The target was the bacterial sulfur carrier protein CysO: MSKIHIPTPLRQYVGKQTAVEVPGTTVGEAMSALVERHPDLRKHLYTEEGKLRAFVNLYVNDEDIRYLQKEATALKEGDNISIVPSIAGGAA

The starting binder was a nanobody, numbered here sequentially rather than by an antibody scheme: DVQLVESGGGLVQAGGSLRLSCAASGFTFSSSDMYWGRQAPGKGREWVSGIFASDGTTYYASSVKGRFTISRDNAKNTLYLQMNNLKPEDTALYYCATDQDDDDDPFYDEVYWGQGTQVTVSS

This is the structural model for those sequences.
């Protein structure tokens, strides 16, 4: 299980949780499990083509996955994923 | 060919307002998400605001929320940014942007940027 830290503007879509534990051996698998459990998150994270939005940054243990293997980045036990959108909305 | 041409920048006193425009061509504007970004002197480029084509959902950076309003006119292929209560820290080159599908990248769309329009806010 991986722990995904939910930024404040998105907590409304995950029952106000600060973090969600999900299965997955890659960042992409973990994020897919997150949005399957919480479908209202999908449009805020992914385009209609299923690609990660450019303003959404994902980190594994403080490293931006763009500099790793992106969503194919492997997860190890004890890894933490952080979602960091640089712009936020939806609730306005 | 994606083309984005920003206009409406200028010099304004703190507390003032400006309205930026972005004329878009070379893609289907009405089905494309649109964004504003900015780059202040000595800093990296940052996202300012976005608007989705599908449902019109709007996004803002925390520093501009409540002061800036993004909007679009699909009939004119034009994106707007209404900037109110401007502050000296809003001084930057403002860019229009859009993301378009990139068949070669399975994880990210390609982002196209305009050349920018300068906004300078004096105190």
């Amino acid at each position: 299980m991986s722990k995904i830290h939910i930024p404040t503007p998105l907590r409304q879509y995950v029952g106000k949780q600060t973090a969600v534990e999900v299965p997955g051996t890659t960042v992409g698998e973990a994020m897919s499990a997150l949005v399957e459990r919480h479908p209202d998150l999908r449009k805020h994270l992914y385009t209609e083509e299923g690609k990660l939005r450019a303003f959404v940054n994902l980190y594994v243990n403080d490293e931006d996955i763009r500099y790793l293997q992106k969503e194919a980045t492997a997860l190890k036990e004890g890894d933490n994923i952080s979602i960091v959108p640089s712009i936020a909305g939806g609730a306005a | 060919d994606v083309q984005l041409v920003e206009s409406g920048g200028g010099l304004v006193q703190a507390g003032g307002s400006l309205r930026l425009s972005c004329a878009a061509s070379g893609f289907t504007f009405s089905s494309s998400d649109m964004y504003w970004g900015r780059q202040a002197p000595g800093k990296g480029r940052e996202w300012v605001s976005g608007i989705f084509a599908s449902d019109g959902t709007t996004y803002y950076a925390s520093s501009v929320k409540g002061r800036f309003t993004i909007s679009r006119d699909n009939a004119k292929n034009t994106l707007y940014l209404q900037m109110n209560n401007l502050k000296p820290e809003d001084t930057a080159l403002y860019y229009c942007a859009t993301d378009q599908d990139d068949d070669d990248d399975p994880f990210y769309d390609e982002v196209y940027w305009g050349q920018g329009t300068q906004v300078t806010v004096s105190s």

The site on CysO combined a nonpolar patch around Ala54, Phe55 and Ile87 with charged residues, including Lys43, Glu49, Lys51, Arg53 and Lys70. The nanobody covered the patch with Tyr35, Trp47, Phe52 and Tyr59, while aspartates from its CDR loops paired with the positive charges. All structures and binding effects described here were computed, not measured.

The first variant, Asp101→Asn in CDR3, left predicted affinity essentially unchanged and was not kept. A salt bridge to target Lys51 became a hydrogen bond, and the amide also rested against target Glu49. A neutral polar group apparently served about as well as a charge.

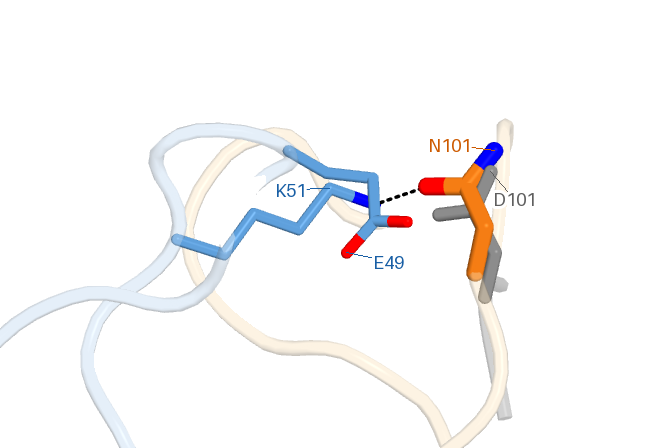
Asp101→Asn near target Glu49 and Lys51, with the old side chain gray, the new one orange and target residues blue. Throughout, dashed lines are the polar contacts of just the one model drawn; the description keeps to bonds found in a majority of the models.

With Asp99→Glu/Phe107→Tyr in CDR3, the modelled interface improved, making this the incumbent, the design on which further edits were built. Asp99 had only grazed target Thr47, whereas the longer glutamate reached target Ala54 and hydrogen-bonded to its backbone. Tyr107 preserved phenylalanine's backbone bond to target Leu52 and its packing against target Lys70 and Glu71. The added reach may have helped, but neither edit was tested alone.

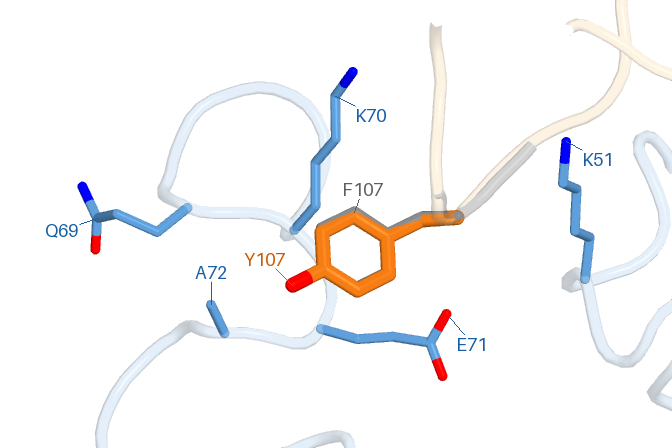
Phe107→Tyr beside target Lys70 and Glu71.

Phe52→Leu in CDR2 made the modelled interaction much weaker. The ring had lain against target Arg53 and Phe55, but leucine reached only Arg53. The binder's Tyr35 also lost target Ile87, suggesting that packing had loosened beyond the edited position in this background.

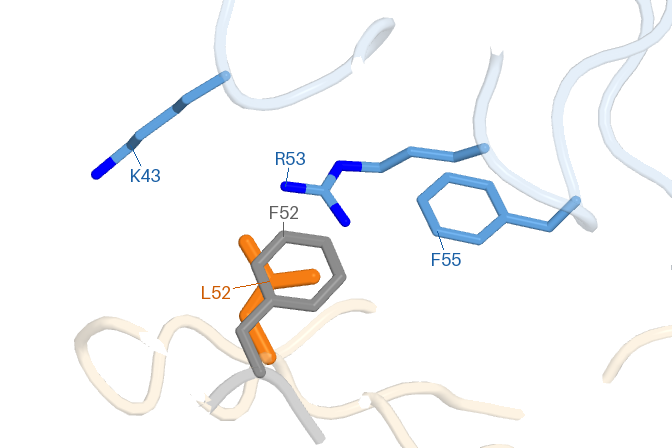
Phe52→Leu near target Arg53 and Phe55.

Tyr35→Arg/Ser54→Gly was expected to reduce affinity sharply. Tyr35 in CDR1 had covered target Phe55 and Ile87, while Ser54 in CDR2 only brushed target Glu48. No reliable binding geometry emerged. A charge facing the nonpolar patch was a plausible cause, though a more flexible CDR2 could have contributed.

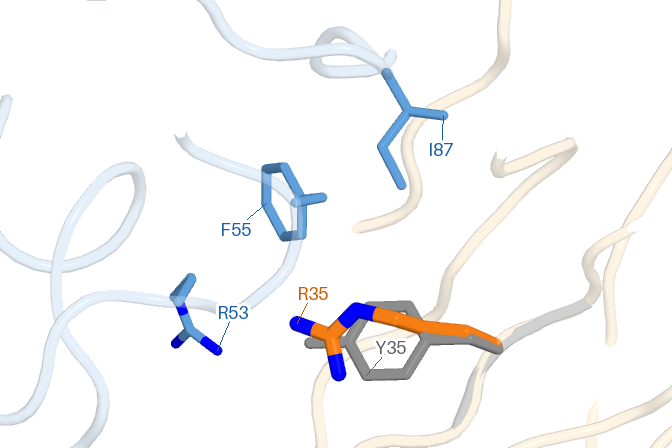
Tyr35→Arg, overlaid on the incumbent's pose, near target Phe55 and Ile87.

Under Phe52→Leu/Glu99→Gly, the modelled interface deteriorated. Leucine again fell short of target Phe55, and glycine, lacking a side chain, gave up the hydrogen bond to target Ala54. The nanobody shifted, and its Tyr59 lost its packing against target Ile87 and Ala88.

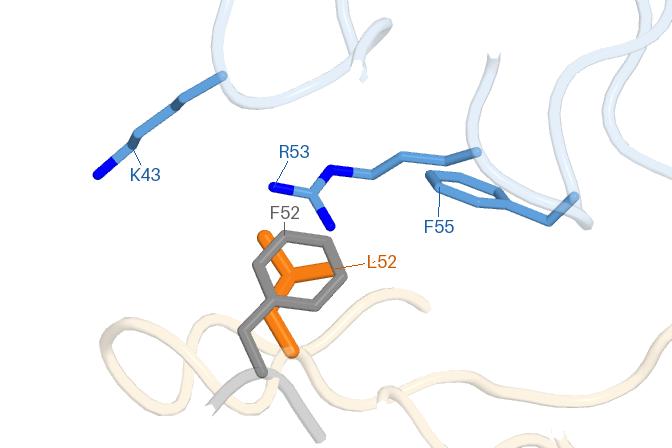
Phe52→Leu with target Lys43, Arg53 and Phe55.

The modelled interaction got far weaker with Tyr35→Glu/Val111→Lys, and the nanobody could not be placed with confidence. Val111 in CDR3 had hardly touched target Ala54. Charges of both signs had now fared poorly at binder position 35, hinting that target Phe55 and Ile87 preferred an uncharged ring, although each variant carried a second edit.

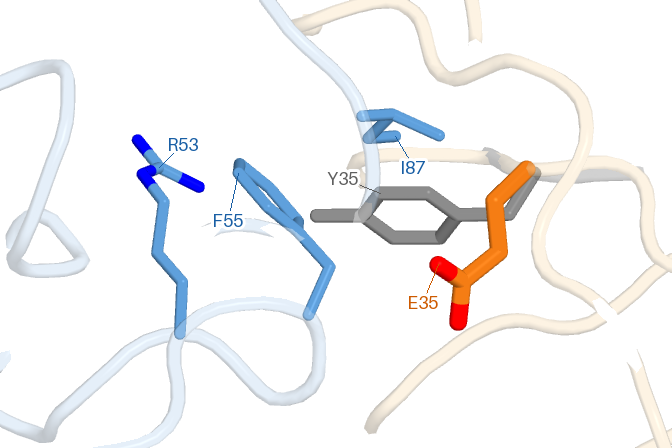
Tyr35→Glu, overlaid on the incumbent's pose, near target Phe55 and Ile87.

Asp109→Asn/Glu110→Arg in CDR3 was expected to enhance affinity and became the incumbent. Asp109 had formed a salt bridge with target Lys51 but sat close to the like-charged target Glu49. Asparagine gave up the bridge and hydrogen-bonded to Glu49 instead. Binder position 110 made no lasting contact before or after. Both edits made a very acidic loop less negative, so either could have eased repulsion.

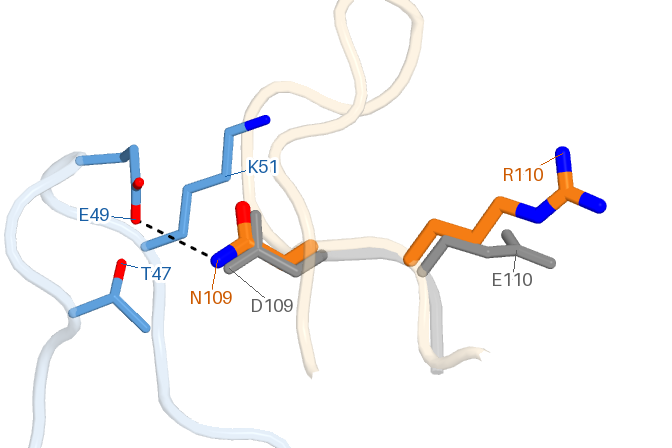
Asp109→Asn/Glu110→Arg near target Glu49 and Lys51.

With Tyr108→Phe/Asn109→Leu, the modelled interface deteriorated badly. Phenylalanine kept tyrosine's contacts with target Leu52, Arg66 and Lys70, while leucine traded the hydrogen bond to target Glu49 for packing against target Thr47 and Lys51. Removing polar groups from CDR3 probably suited these charged surroundings poorly.

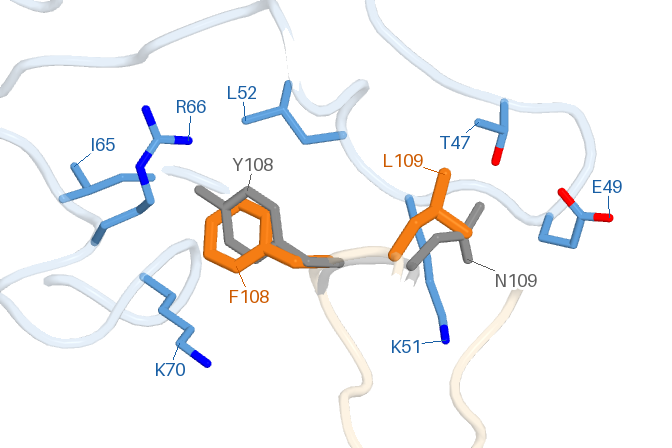
Tyr108→Phe/Asn109→Leu among target Glu49, Lys51, Arg66 and Lys70.

Tyr59→Val/Tyr108→Asp was expected to reduce affinity greatly and gave no dependable pose. Tyr59 in CDR2 had hydrogen-bonded to target His44 and lain across target Phe55 and Ile87 through Gly89, while Tyr108 had met target Leu52, Arg66 and Lys70. The shorter replacements presumably could not fill the space left by both rings.

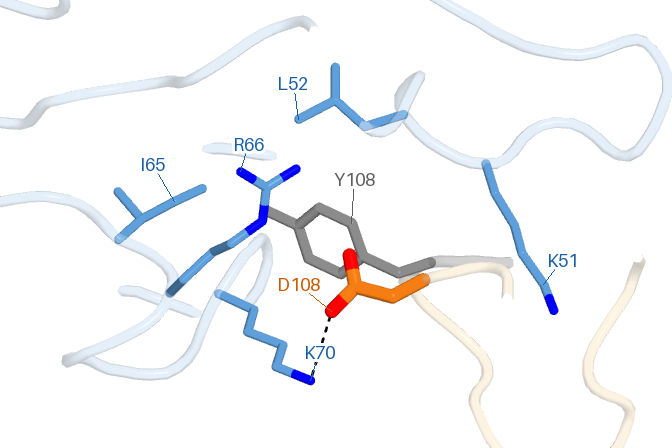
Tyr108→Asp near target Leu52, Arg66 and Lys70.

Next came Gly50→Met/Asp55→Arg in CDR2, and the modelled interaction got much weaker. Asp55's salt bridge to target Lys43 gave way to neighboring positive charges, and binder Thr57 lost its hydrogen bond to that lysine. Methionine reached target Phe55, where glycine had only skimmed target Ile87. Repulsion, added bulk or both may have driven the accompanying shift in pose.

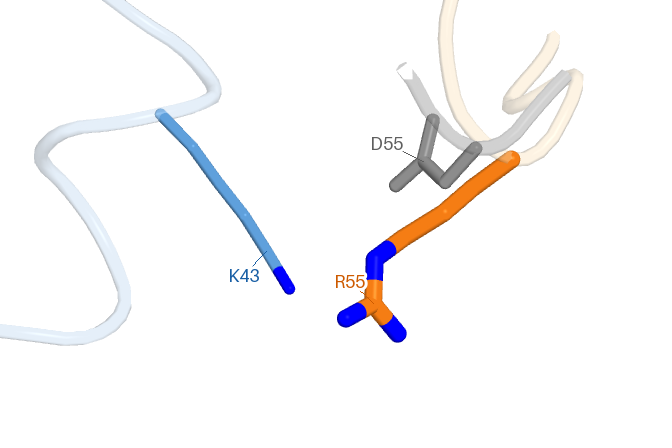
Asp55→Arg beside target Lys43.

Phe52→Leu was then tried on the current incumbent, and the modelled interface improved greatly, so the edit was carried forward. Leucine still touched target Arg53 without reaching Phe55, but this time binder Tyr59 gained packing against target His44 and the surrounding contacts held. Only Asn109 and Arg110 distinguished this binder from the earlier lone leucine variant. The outcome thus appeared to depend on CDR3, though the contacts did not fully explain so large a reversal.

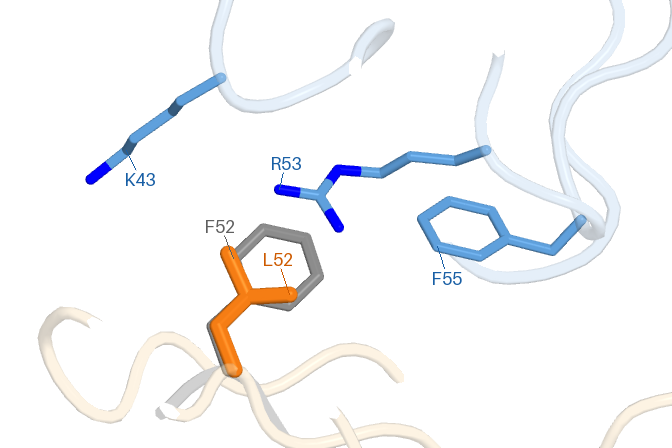
Phe52→Leu alongside target Lys43, Arg53 and Phe55.

Thr58→Ala in CDR2 was expected to reduce affinity markedly. Threonine had only light contact with the target's Ala88 to Gly90 loop, and alanine had none that persisted. Next door, Tyr59 lost its packing against target Ile87 and Ala88, so the branched threonine may have helped position it.

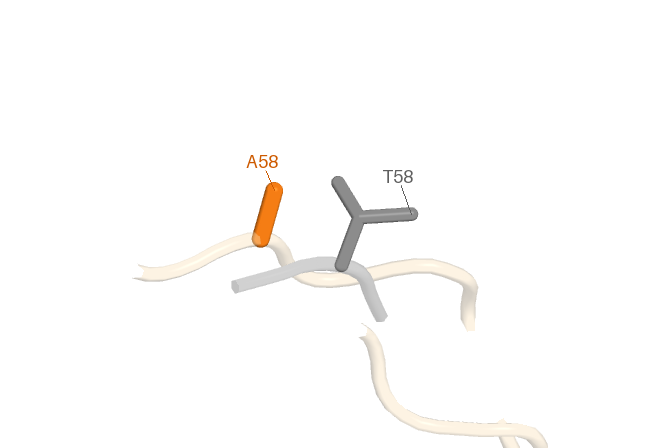
Thr58→Ala, with no target residue close enough to draw.

The modelled interaction held roughly steady with Tyr108→Thr, and the incumbent stayed. Packing against target Leu52, Arg66 and Lys70 was replaced by a hydrogen bond to Lys70, which may have offset the loss of the ring.

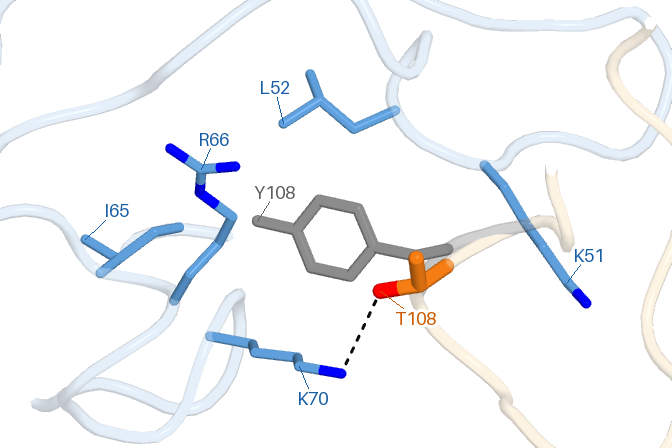
Tyr108→Thr near target Leu52, Arg66 and Lys70.

After Asp103→Thr/Asn109→Tyr in CDR3, the modelled interface deteriorated severely. In the incumbent, Asn109 now rested against target Lys51, which Asp103 only grazed. Tyrosine may have been too bulky, or the lost charge may have mattered, but the pose was too uncertain to tell.

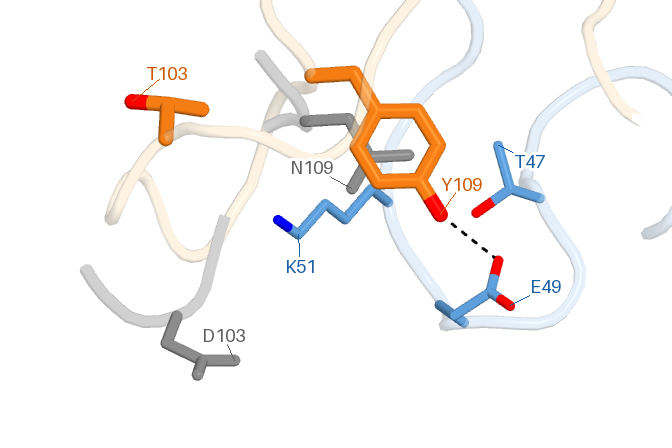
Asp103→Thr/Asn109→Tyr near target Thr47, Glu49 and Lys51.

Tyr59→Met/Pro106→Gln left the modelled interaction far weaker. Methionine touched target His44 and Phe55 but lost the hydrogen bond and the target's Ile87 to Gly89 stretch. The pose shifted, and binder Tyr60 lost its backbone bond to target Ala88. Position 106 in CDR3 remained marginal to target Lys51, although removing proline could have loosened that loop.

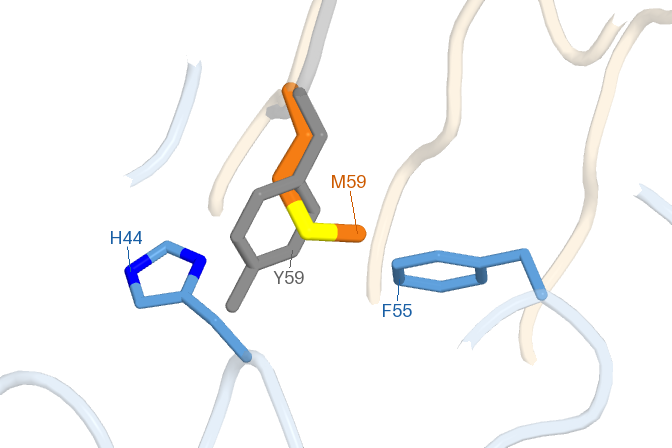
Tyr59→Met near target His44 and Phe55, with the old binder overlaid on the new pose.

On its own, Tyr59→His was expected to reduce affinity steeply. Histidine kept a hydrogen bond to target His44 but none of tyrosine's packing, and binder Tyr60 again lost its bond to target Ala88. The hydrogen bond alone seemed insufficient without the larger ring.

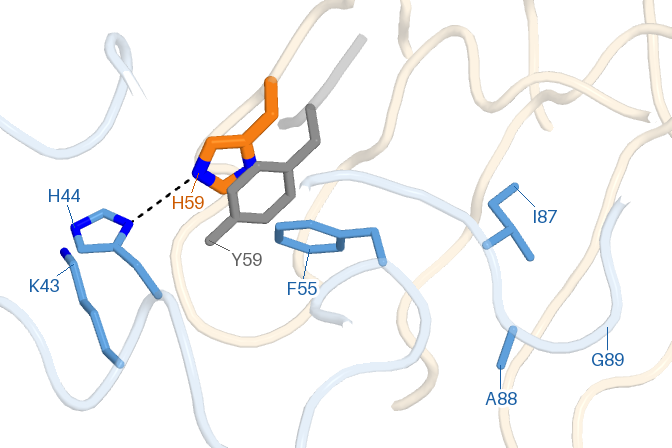
Tyr59→His among target His44, Phe55, Ile87 and Ala88.

The best design carried Phe52→Leu/Asp99→Glu/Phe107→Tyr/Asp109→Asn/Glu110→Arg. Its interface was confidently modelled, and its predicted affinity was far better than at the start.

Its sequence was: DVQLVESGGGLVQAGGSLRLSCAASGFTFSSSDMYWGRQAPGKGREWVSGILASDGTTYYASSVKGRFTISRDNAKNTLYLQMNNLKPEDTALYYCATEQDDDDDPYYNRVYWGQGTQVTVSS

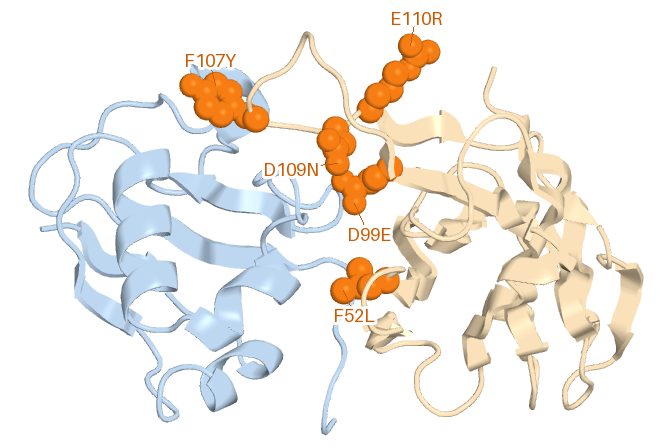
The final complex, with the target pale blue, the binder pale orange and side chains that differ from the start as orange spheres.

Overall, the predictions favored a binder with aromatic Tyr35, Trp47 and Tyr59 over CysO's nonpolar patch, Thr58 alongside, and Tyr60's backbone bonded to target Ala88. Around that core, they favored keeping acidic partners for the target's basic residues: Asp33 for Arg53, Asp55 for Lys43 and Asp105 for Lys70, though binder positions 33, 47, 60 and 105 were never varied. In CDR3, the preferred pairs were Glu99 with Tyr107 and the small, neutral Asn109 with Arg110, and leucine at binder position 52 helped only once the latter pair was present. Asn101 and Thr108 were tolerated, each offering a hydrogen bond to a target lysine. The predictions disfavored variants that replaced Tyr59, put a charge at binder position 35, faced target Lys43 with another positive charge, or placed a greasy or bulky side chain at binder position 109, although most of that evidence came from paired edits.